# Changing a minibinder against a DUF1203 protein

The surface this binder covers belongs to a DUF1203 domain-containing protein from Pseudomonadota. It combines short helical stretches, loops and parts of strands, with hydrophobic side chains and exposed backbone lying among charged groups.

Target sequence: MTYRINGLAPDPFLKFYGLSDAALAESGVIRYEVETCPGFPDRIGMKDIAPGENALLLNYEHLPVSSPYRSCHAIFVQEGADRAYDRVGVVPEVMTRRAIALRGVDERGFIVDADIAQGNEIEPLIHRLFENSAVDYIHAHHAHNAKHGCFSGLIERV

Starting binder, 88 residues: GYRARIRYFEERSGVDIDELIEFLEYLIENPEEFGMDEEVHAFLIVAFFRLRREGNEDRARVVRDFVLEQFPDYTNPFRIYDREEARR

Structure prediction before any mutation:
Amino acid sequence: MTYRINGLAPDPFLKFYGLSDAALAESGVIRYEVETCPGFPDRIGMKDIAPGENALLLNYEHLPVSSPYRSCHAIFVQEGADRAYDRVGVVPEVMTRRAIALRGVDERGFIVDADIAQGNEIEPLIHRLFENSAVDYIHAHHAHNAKHGCFSGLIERV
Amino acid sequence: GYRARIRYFEERSGVDIDELIEFLEYLIENPEEFGMDEEVHAFLIVAFFRLRREGNEDRARVVRDFVLEQFPDYTNPFRIYDREEARR
């Protein structure tokens, strides 16, 4: 069994690129000039944003389901990012260095199975969750990122 | 007005790229007819990335240069693009 991990498409964020701080604030978006790395994980390219680059902090509906599990949270995206991460059978470094919570989501949008693993050991957990035929996709979170958005990425069977 | 045209391009799935290019060329040639504000800026940024995805690199660069000229107080949104172009 093979899996694919995807970052977010840049399309919903393009309109924010290059705006003044005042214009961003009207949409509830905050620009940070990154001074340290890691610390600003980009949800589009799934990499930590480099010092000297800009991160946009914004509210994003990362689990847009009709069930009670519907969820929004703050995330970072790199200002100017144009290519979403998309890899088959590869766990990105932003996940491997962290504890990751995986949630198996069914076709109704309910979380029906879940567990936590160290990021360098999540591949067996991905396989186990996908053995459950009720699981449609896996919704991944950084287990300890309470401040800067816990959503990490979407994992699908290939 | 032109704001209706901008929204037309934003709402249509599979927008005709030639129609977009014609409007962009008019805008760039007649900037005084447009309010250079956040709505126009956002449209130009989206148009830049659409032109790139269509493989129209020459026109994308023209849009980039126009944005930087018309919005000098805005943050430069093309840093990633510029680095990639410098490697060619």

All structures and binding effects here are predictions from computer models, not measurements. Every change is made in the binder, and each mutant is compared with the parent sequence, the best design up to that point.

## Tyrosine at 49 and 84, arginine at 74

Q: I need predicted binding at least as good as the parent sequence's. Do tyrosine in place of Phe49, arginine in place of Tyr74 and tyrosine in place of Glu84 together clear that bar?

A: No, they fall far short. In helix 3, Tyr49 keeps phenylalanine's contacts with target Leu14, Tyr17 and Asp82. However, loop residue Arg74 only grazes target Gly18 and Leu19, where tyrosine rests firmly, and position 84 in helix 5 loses its faint touch on target Arg83. Binder Ile45 and Thr75 also lose packing. This mutant alone cannot apportion the blame.

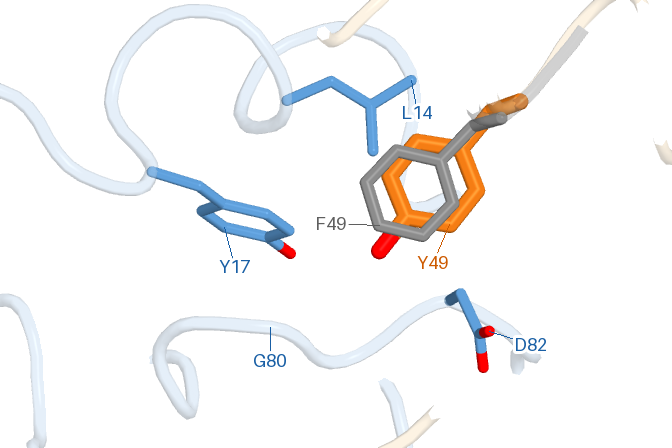
Tyrosine (orange) in place of Phe49 (gray), with target Leu14, Tyr17, Gly80 and Asp82 (blue). The close-ups each come from a single predicted structure, whose polar contacts are dashed; the description keeps to bonds found in a majority of the models.

## Tyrosine at 64

Q: Is tyrosine in place of Arg64 predicted to strengthen or weaken binding?

A: To weaken it. Neither side chain at this helix 4 position makes lasting contact with the target. Binder Pro77 slips off target Gly18, so the effect may be indirect.

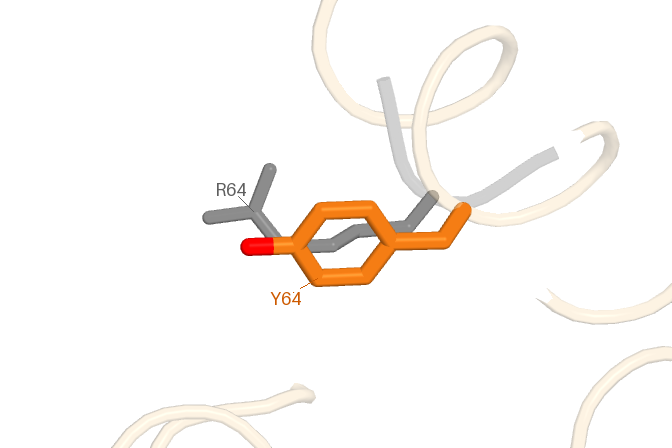
Tyrosine in place of Arg64, with no target residue near enough to draw.

## Tyrosine at 84

Q: True or false: tyrosine in place of Glu84, by itself, is predicted to cost some binding.

A: True. Glutamate brushes target Arg83, whereas tyrosine finds no steady partner, and binder Glu38 loses contact with target Ala23. A negative charge may suit the arginine's neighborhood even without close contact.

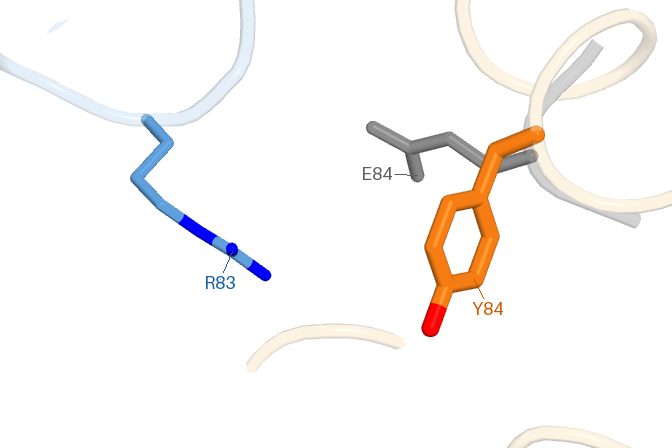
Tyrosine in place of Glu84, with target Arg83.

## Tyrosine at 83

Q: Briefly: tyrosine in place of the binder's Arg83, and predicted binding?

A: Impaired. This helix 5 arginine forms a salt bridge with target Glu53. Neutral tyrosine cannot replace that pairing and holds no other contact, which probably explains the loss.

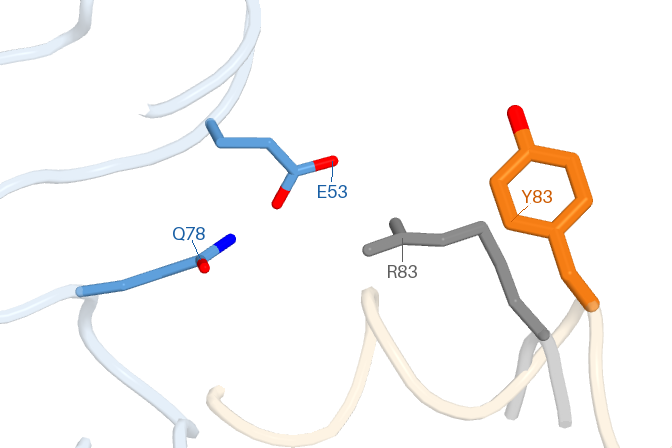
Tyrosine in place of binder Arg83, with target Glu53 and Gln78.

## Tyrosine at 49

Q: Is tyrosine in place of Phe49, on its own, expected to bind at least as well as the parent sequence?

A: No, it falls short. The ring still lies against target Leu14, Tyr17 and Asp82 and gains a hydrogen bond to the backbone of target Gly80, while binder Ile45 reaches target Leu14. These additions do not explain the result. Perhaps shedding water from the hydroxyl costs more than the new bond repays.

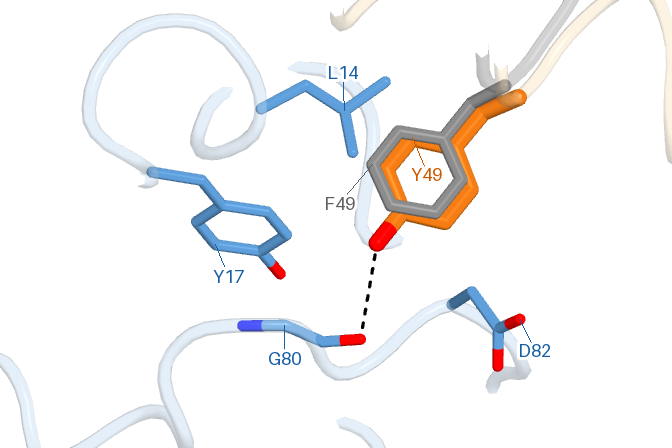
Tyrosine in place of Phe49, with target Leu14, Tyr17, Gly80 and Asp82.

## Glycine at 46, alanine at 53

Q: Are glycine in place of Val46 and alanine in place of Arg53 predicted to strengthen or weaken binding?

A: To weaken it. Helix 3 gives up valine's hydrophobic contact with target Leu14 and arginine's salt bridge with target Asp11. Binder Glu38 also leaves target Leu19 and Ala23, although Phe49 gains contact with target Gly80. Either change could be responsible, and glycine may also loosen the helix.

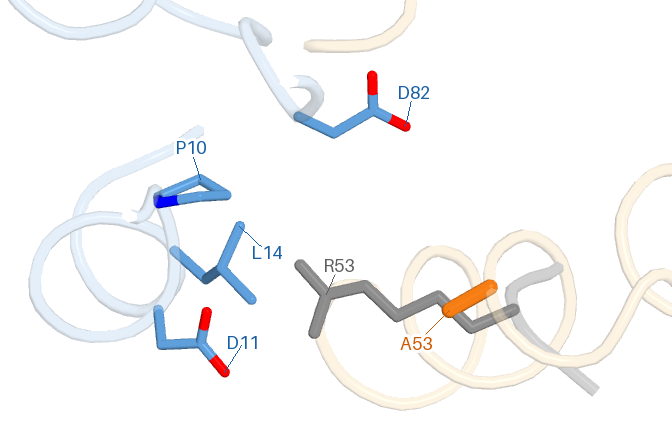
Alanine in place of Arg53, with target Pro10, Asp11, Leu14 and Asp82.

## Glutamine at 49, tyrosine at 80

Q: True or false: glutamine in place of Phe49 with tyrosine in place of Ile80 is expected to cost some binding.

A: True, and the predicted loss is large. The complex cannot be modelled reliably, so the new contacts are unknown. Polar glutamine may be a poor substitute for the ring beside target Leu14 and Tyr17. Tyrosine may be too bulky where Ile80, in helix 5, meets target Gln78, Gly80 and Ala81.

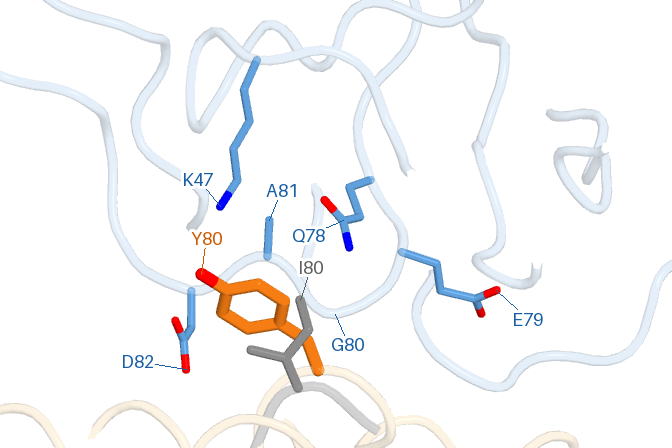
Tyrosine in place of Ile80, with target Gln78, Glu79, Gly80 and Ala81.

## Tryptophan at 42, asparagine at 75 and 79

Q: Briefly: tryptophan in place of Ala42, asparagine in place of Thr75 and asparagine in place of Arg79, and predicted binding?

A: Greatly impaired. In helix 3, Trp42 touches target Lys15 as alanine does. Loop residue Asn75 stays against target Gly18 and Arg31, but trades threonine's hydrogen bonds with them for one to the backbone of target Leu19. In helix 5, Asn79 loses arginine's hydrogen bond to the backbone of target Gly52, probably for lack of reach. Binder Glu38 loses its packing too. No single cause can be isolated.

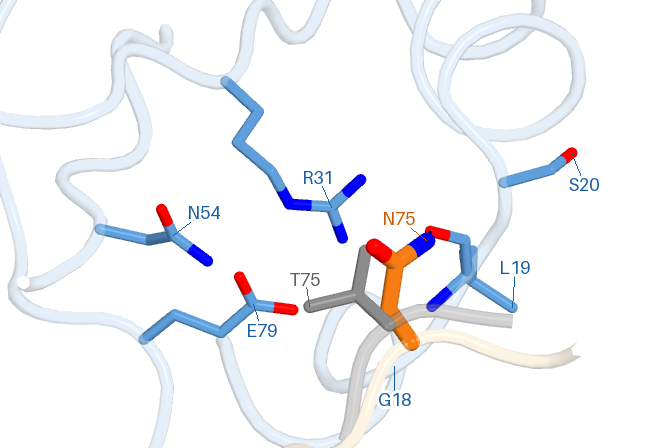
Asparagine in place of Thr75, with target Gly18, Leu19 and Arg31.

## Glutamate at 35, valine at 75

Q: I need to at least match the parent sequence. Are glutamate in place of Gly35 and valine in place of Thr75 predicted to clear that bar?

A: Yes, and to surpass it. Loop position 35 has no stable target contact before or after. Valine, branched like threonine, preserves the backbone-to-backbone hydrogen bond with target Gly18 and the packing against Gly18 and Arg31. The hydrogen bond to Arg31 disappears, suggesting that shape matters more here than a hydroxyl. Neither change can claim the gain alone, and both join the parent sequence.

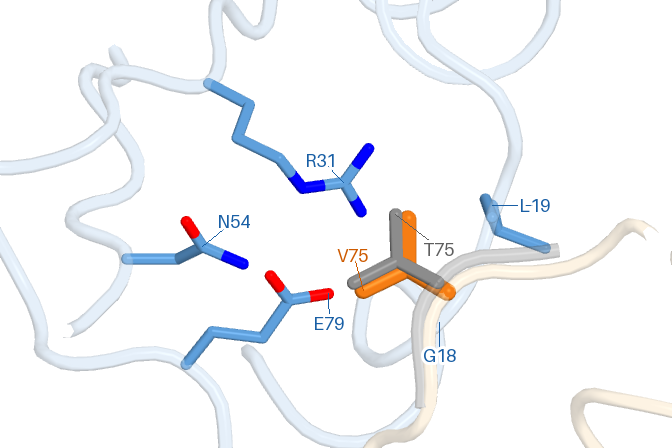
Valine in place of Thr75, with target Gly18, Leu19 and Arg31.

## Glutamate at 53

Q: Is glutamate in place of Arg53 predicted to strengthen or weaken binding?

A: To weaken it. The salt bridge with target Asp11 vanishes and nothing replaces it. Together with the earlier alanine mutant, this suggests that the acidic spot favors a positive partner.

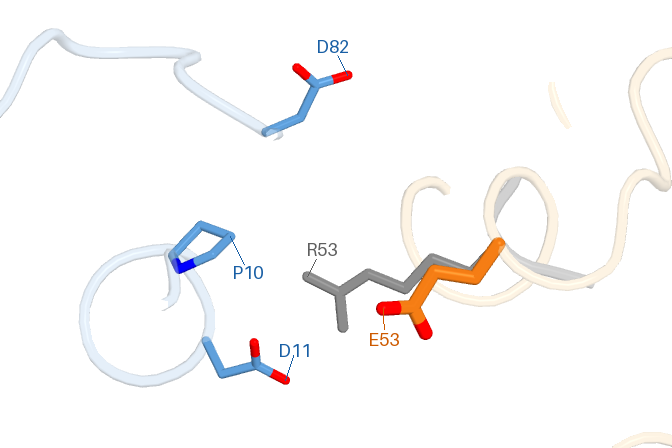
Glutamate in place of Arg53, with target Pro10, Asp11 and Asp82.

## Aspartate at 38

Q: True or false: aspartate in place of Glu38 is predicted to cost some binding.

A: False; predicted binding improves, and the change enters the parent sequence. This helix 3 residue keeps its charge and its contact with target Leu19 but no longer reaches Ala23. The shorter side chain may fit more comfortably, though the contacts show no clear reason.

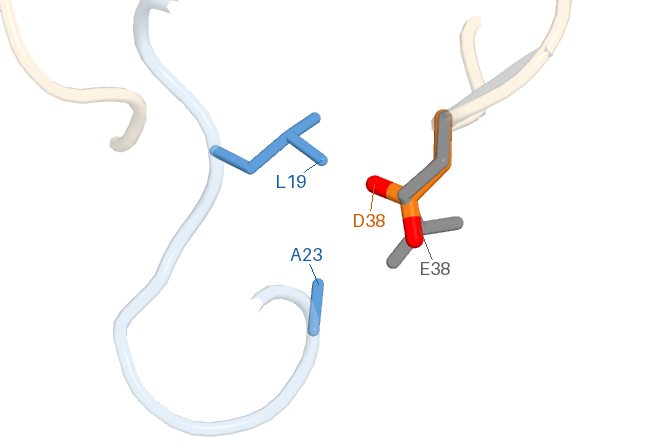
Aspartate in place of Glu38, with target Leu19 and Ala23.

## Phenylalanine at 38 and 84, tyrosine at 53

Q: Briefly: phenylalanine in place of Asp38, tyrosine in place of Arg53 and phenylalanine in place of Glu84, and predicted binding?

A: Severely impaired, and no trustworthy arrangement of the complex emerges. In the parent sequence, Asp38 touches target Leu19, Arg53 pairs with target Asp11, and Glu84 lies near the similarly charged target Asp82. Neutral rings would remove that repulsion but also the salt bridge, while adding bulk. Their separate effects are unknown.

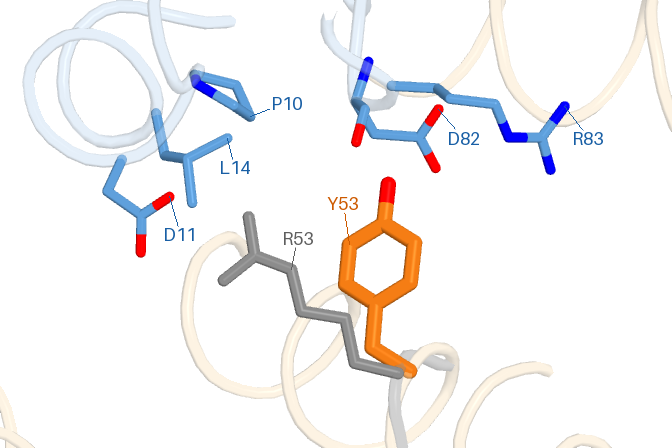
Tyrosine in place of Arg53, laid onto the parent sequence's pose, with target Pro10, Asp11, Leu14 and Asp82.

## Proline at 15

Q: Is proline in place of Val15 expected to bind at least as well as the parent sequence?

A: Yes, it roughly matches it, but without a gain the valine stays. Neither residue engages the target from this loop, which apparently tolerates proline's rigidity. Binder Glu84 no longer sits close to target Asp82, with no evident benefit.

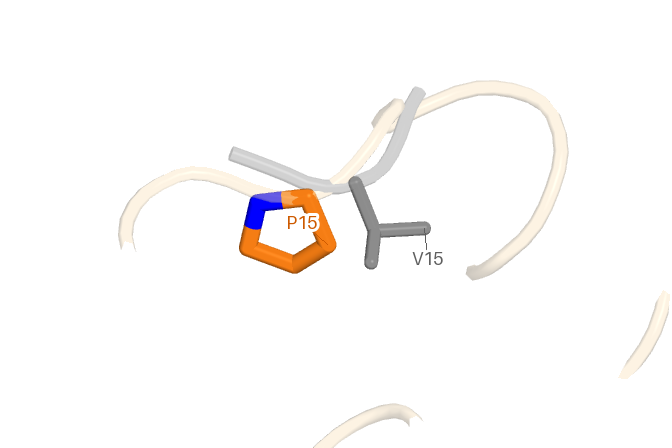
Proline in place of Val15, with no target residue near enough to draw.

## Glutamate at 42

Q: Is glutamate in place of Ala42 predicted to strengthen or weaken binding?

A: To weaken it. Like alanine, glutamate lies against target Lys15, but the opposite charges form no salt bridge. A small, nonpolar side chain may fit better, which is also consistent with the tryptophan mutant.

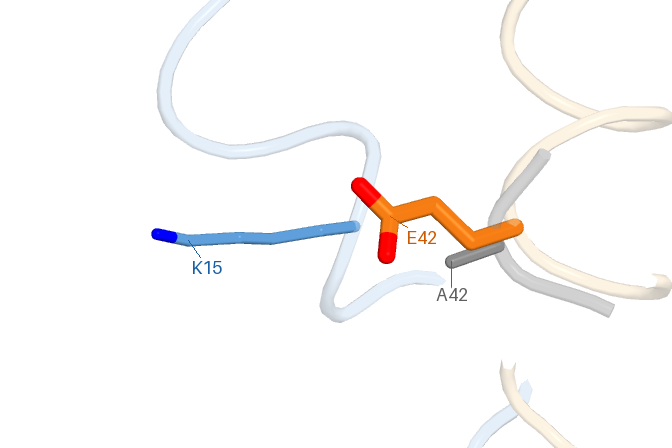
Glutamate in place of Ala42, with target Lys15.

## Isoleucine at 10, aspartate at 14 and 56

Q: True or false: isoleucine in place of Glu10, aspartate in place of Gly14 and aspartate in place of Asn56 are together expected to cost some binding.

A: False; predicted binding improves, and all three are kept. Ile10, in helix 1, makes a contact with target Lys15 that glutamate lacks, plausibly along lysine's hydrocarbon stem. Loop positions 14 and 56 remain without steady partners. Binder Ser13 now meets target Asp11, Tyr74 leaves target Gly18, and Glu84 is no longer close to target Asp82. The credit belongs to the combination.

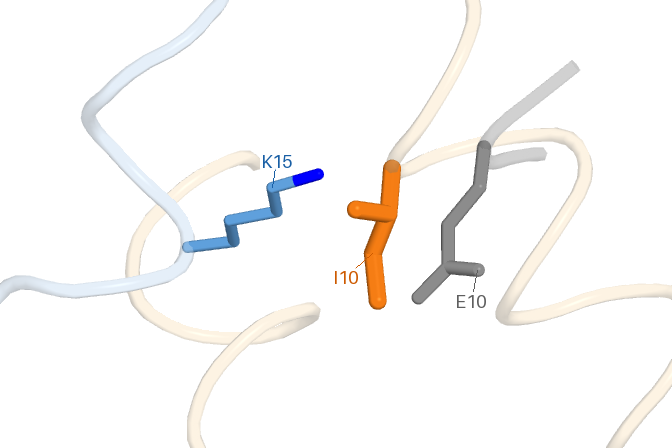
Isoleucine in place of Glu10, with target Lys15.

## What this target wants from a binder

The best design carries Ile10, Asp14, Glu35, Asp38, Asp56 and Val75. It is predicted to bind far better than the starting binder, with a confidently modelled interface.

Final sequence: GYRARIRYFIERSDVDIDELIEFLEYLIENPEEFEMDDEVHAFLIVAFFRLRREGDEDRARVVRDFVLEQFPDYVNPFRIYDREEARR

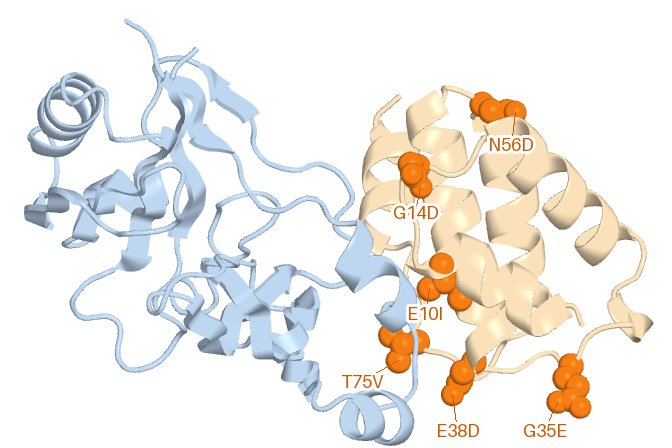
The whole final complex, with the target pale blue, the binder pale orange and side chains that differ from the start as orange spheres.

The predictions favor a hydrophobic face on helix 3, with Ile45, Val46 and Phe49 covering target Leu14 and Tyr17. Beside it, small Ala42 and nonpolar Ile10 meet target Lys15, and short Asp38 joins Tyr74 on target Leu19. Branched Val75 accommodates the backbone hydrogen bond to target Gly18, and Ile80 rests on target Gln78 and Gly80. Several of these residues are changed only in combination, or never, so their individual roles are less certain.

Around this patch, the predictions favor complementary charges, most clearly binder Arg53 with target Asp11 and binder Arg83 with target Glu53. The final model also pairs binder Arg52 with target Asp82 and binder Glu84 with target Arg83, while binder Arg79 hydrogen-bonds to the backbone of target Gly52.

The predictions argue against removing the arginines at 53 and 83, putting glutamate at 42, adding a hydroxyl to Phe49, or placing tyrosine at 64 or 84. Every mutant that introduces an aromatic side chain here is predicted to bind less well than its parent sequence.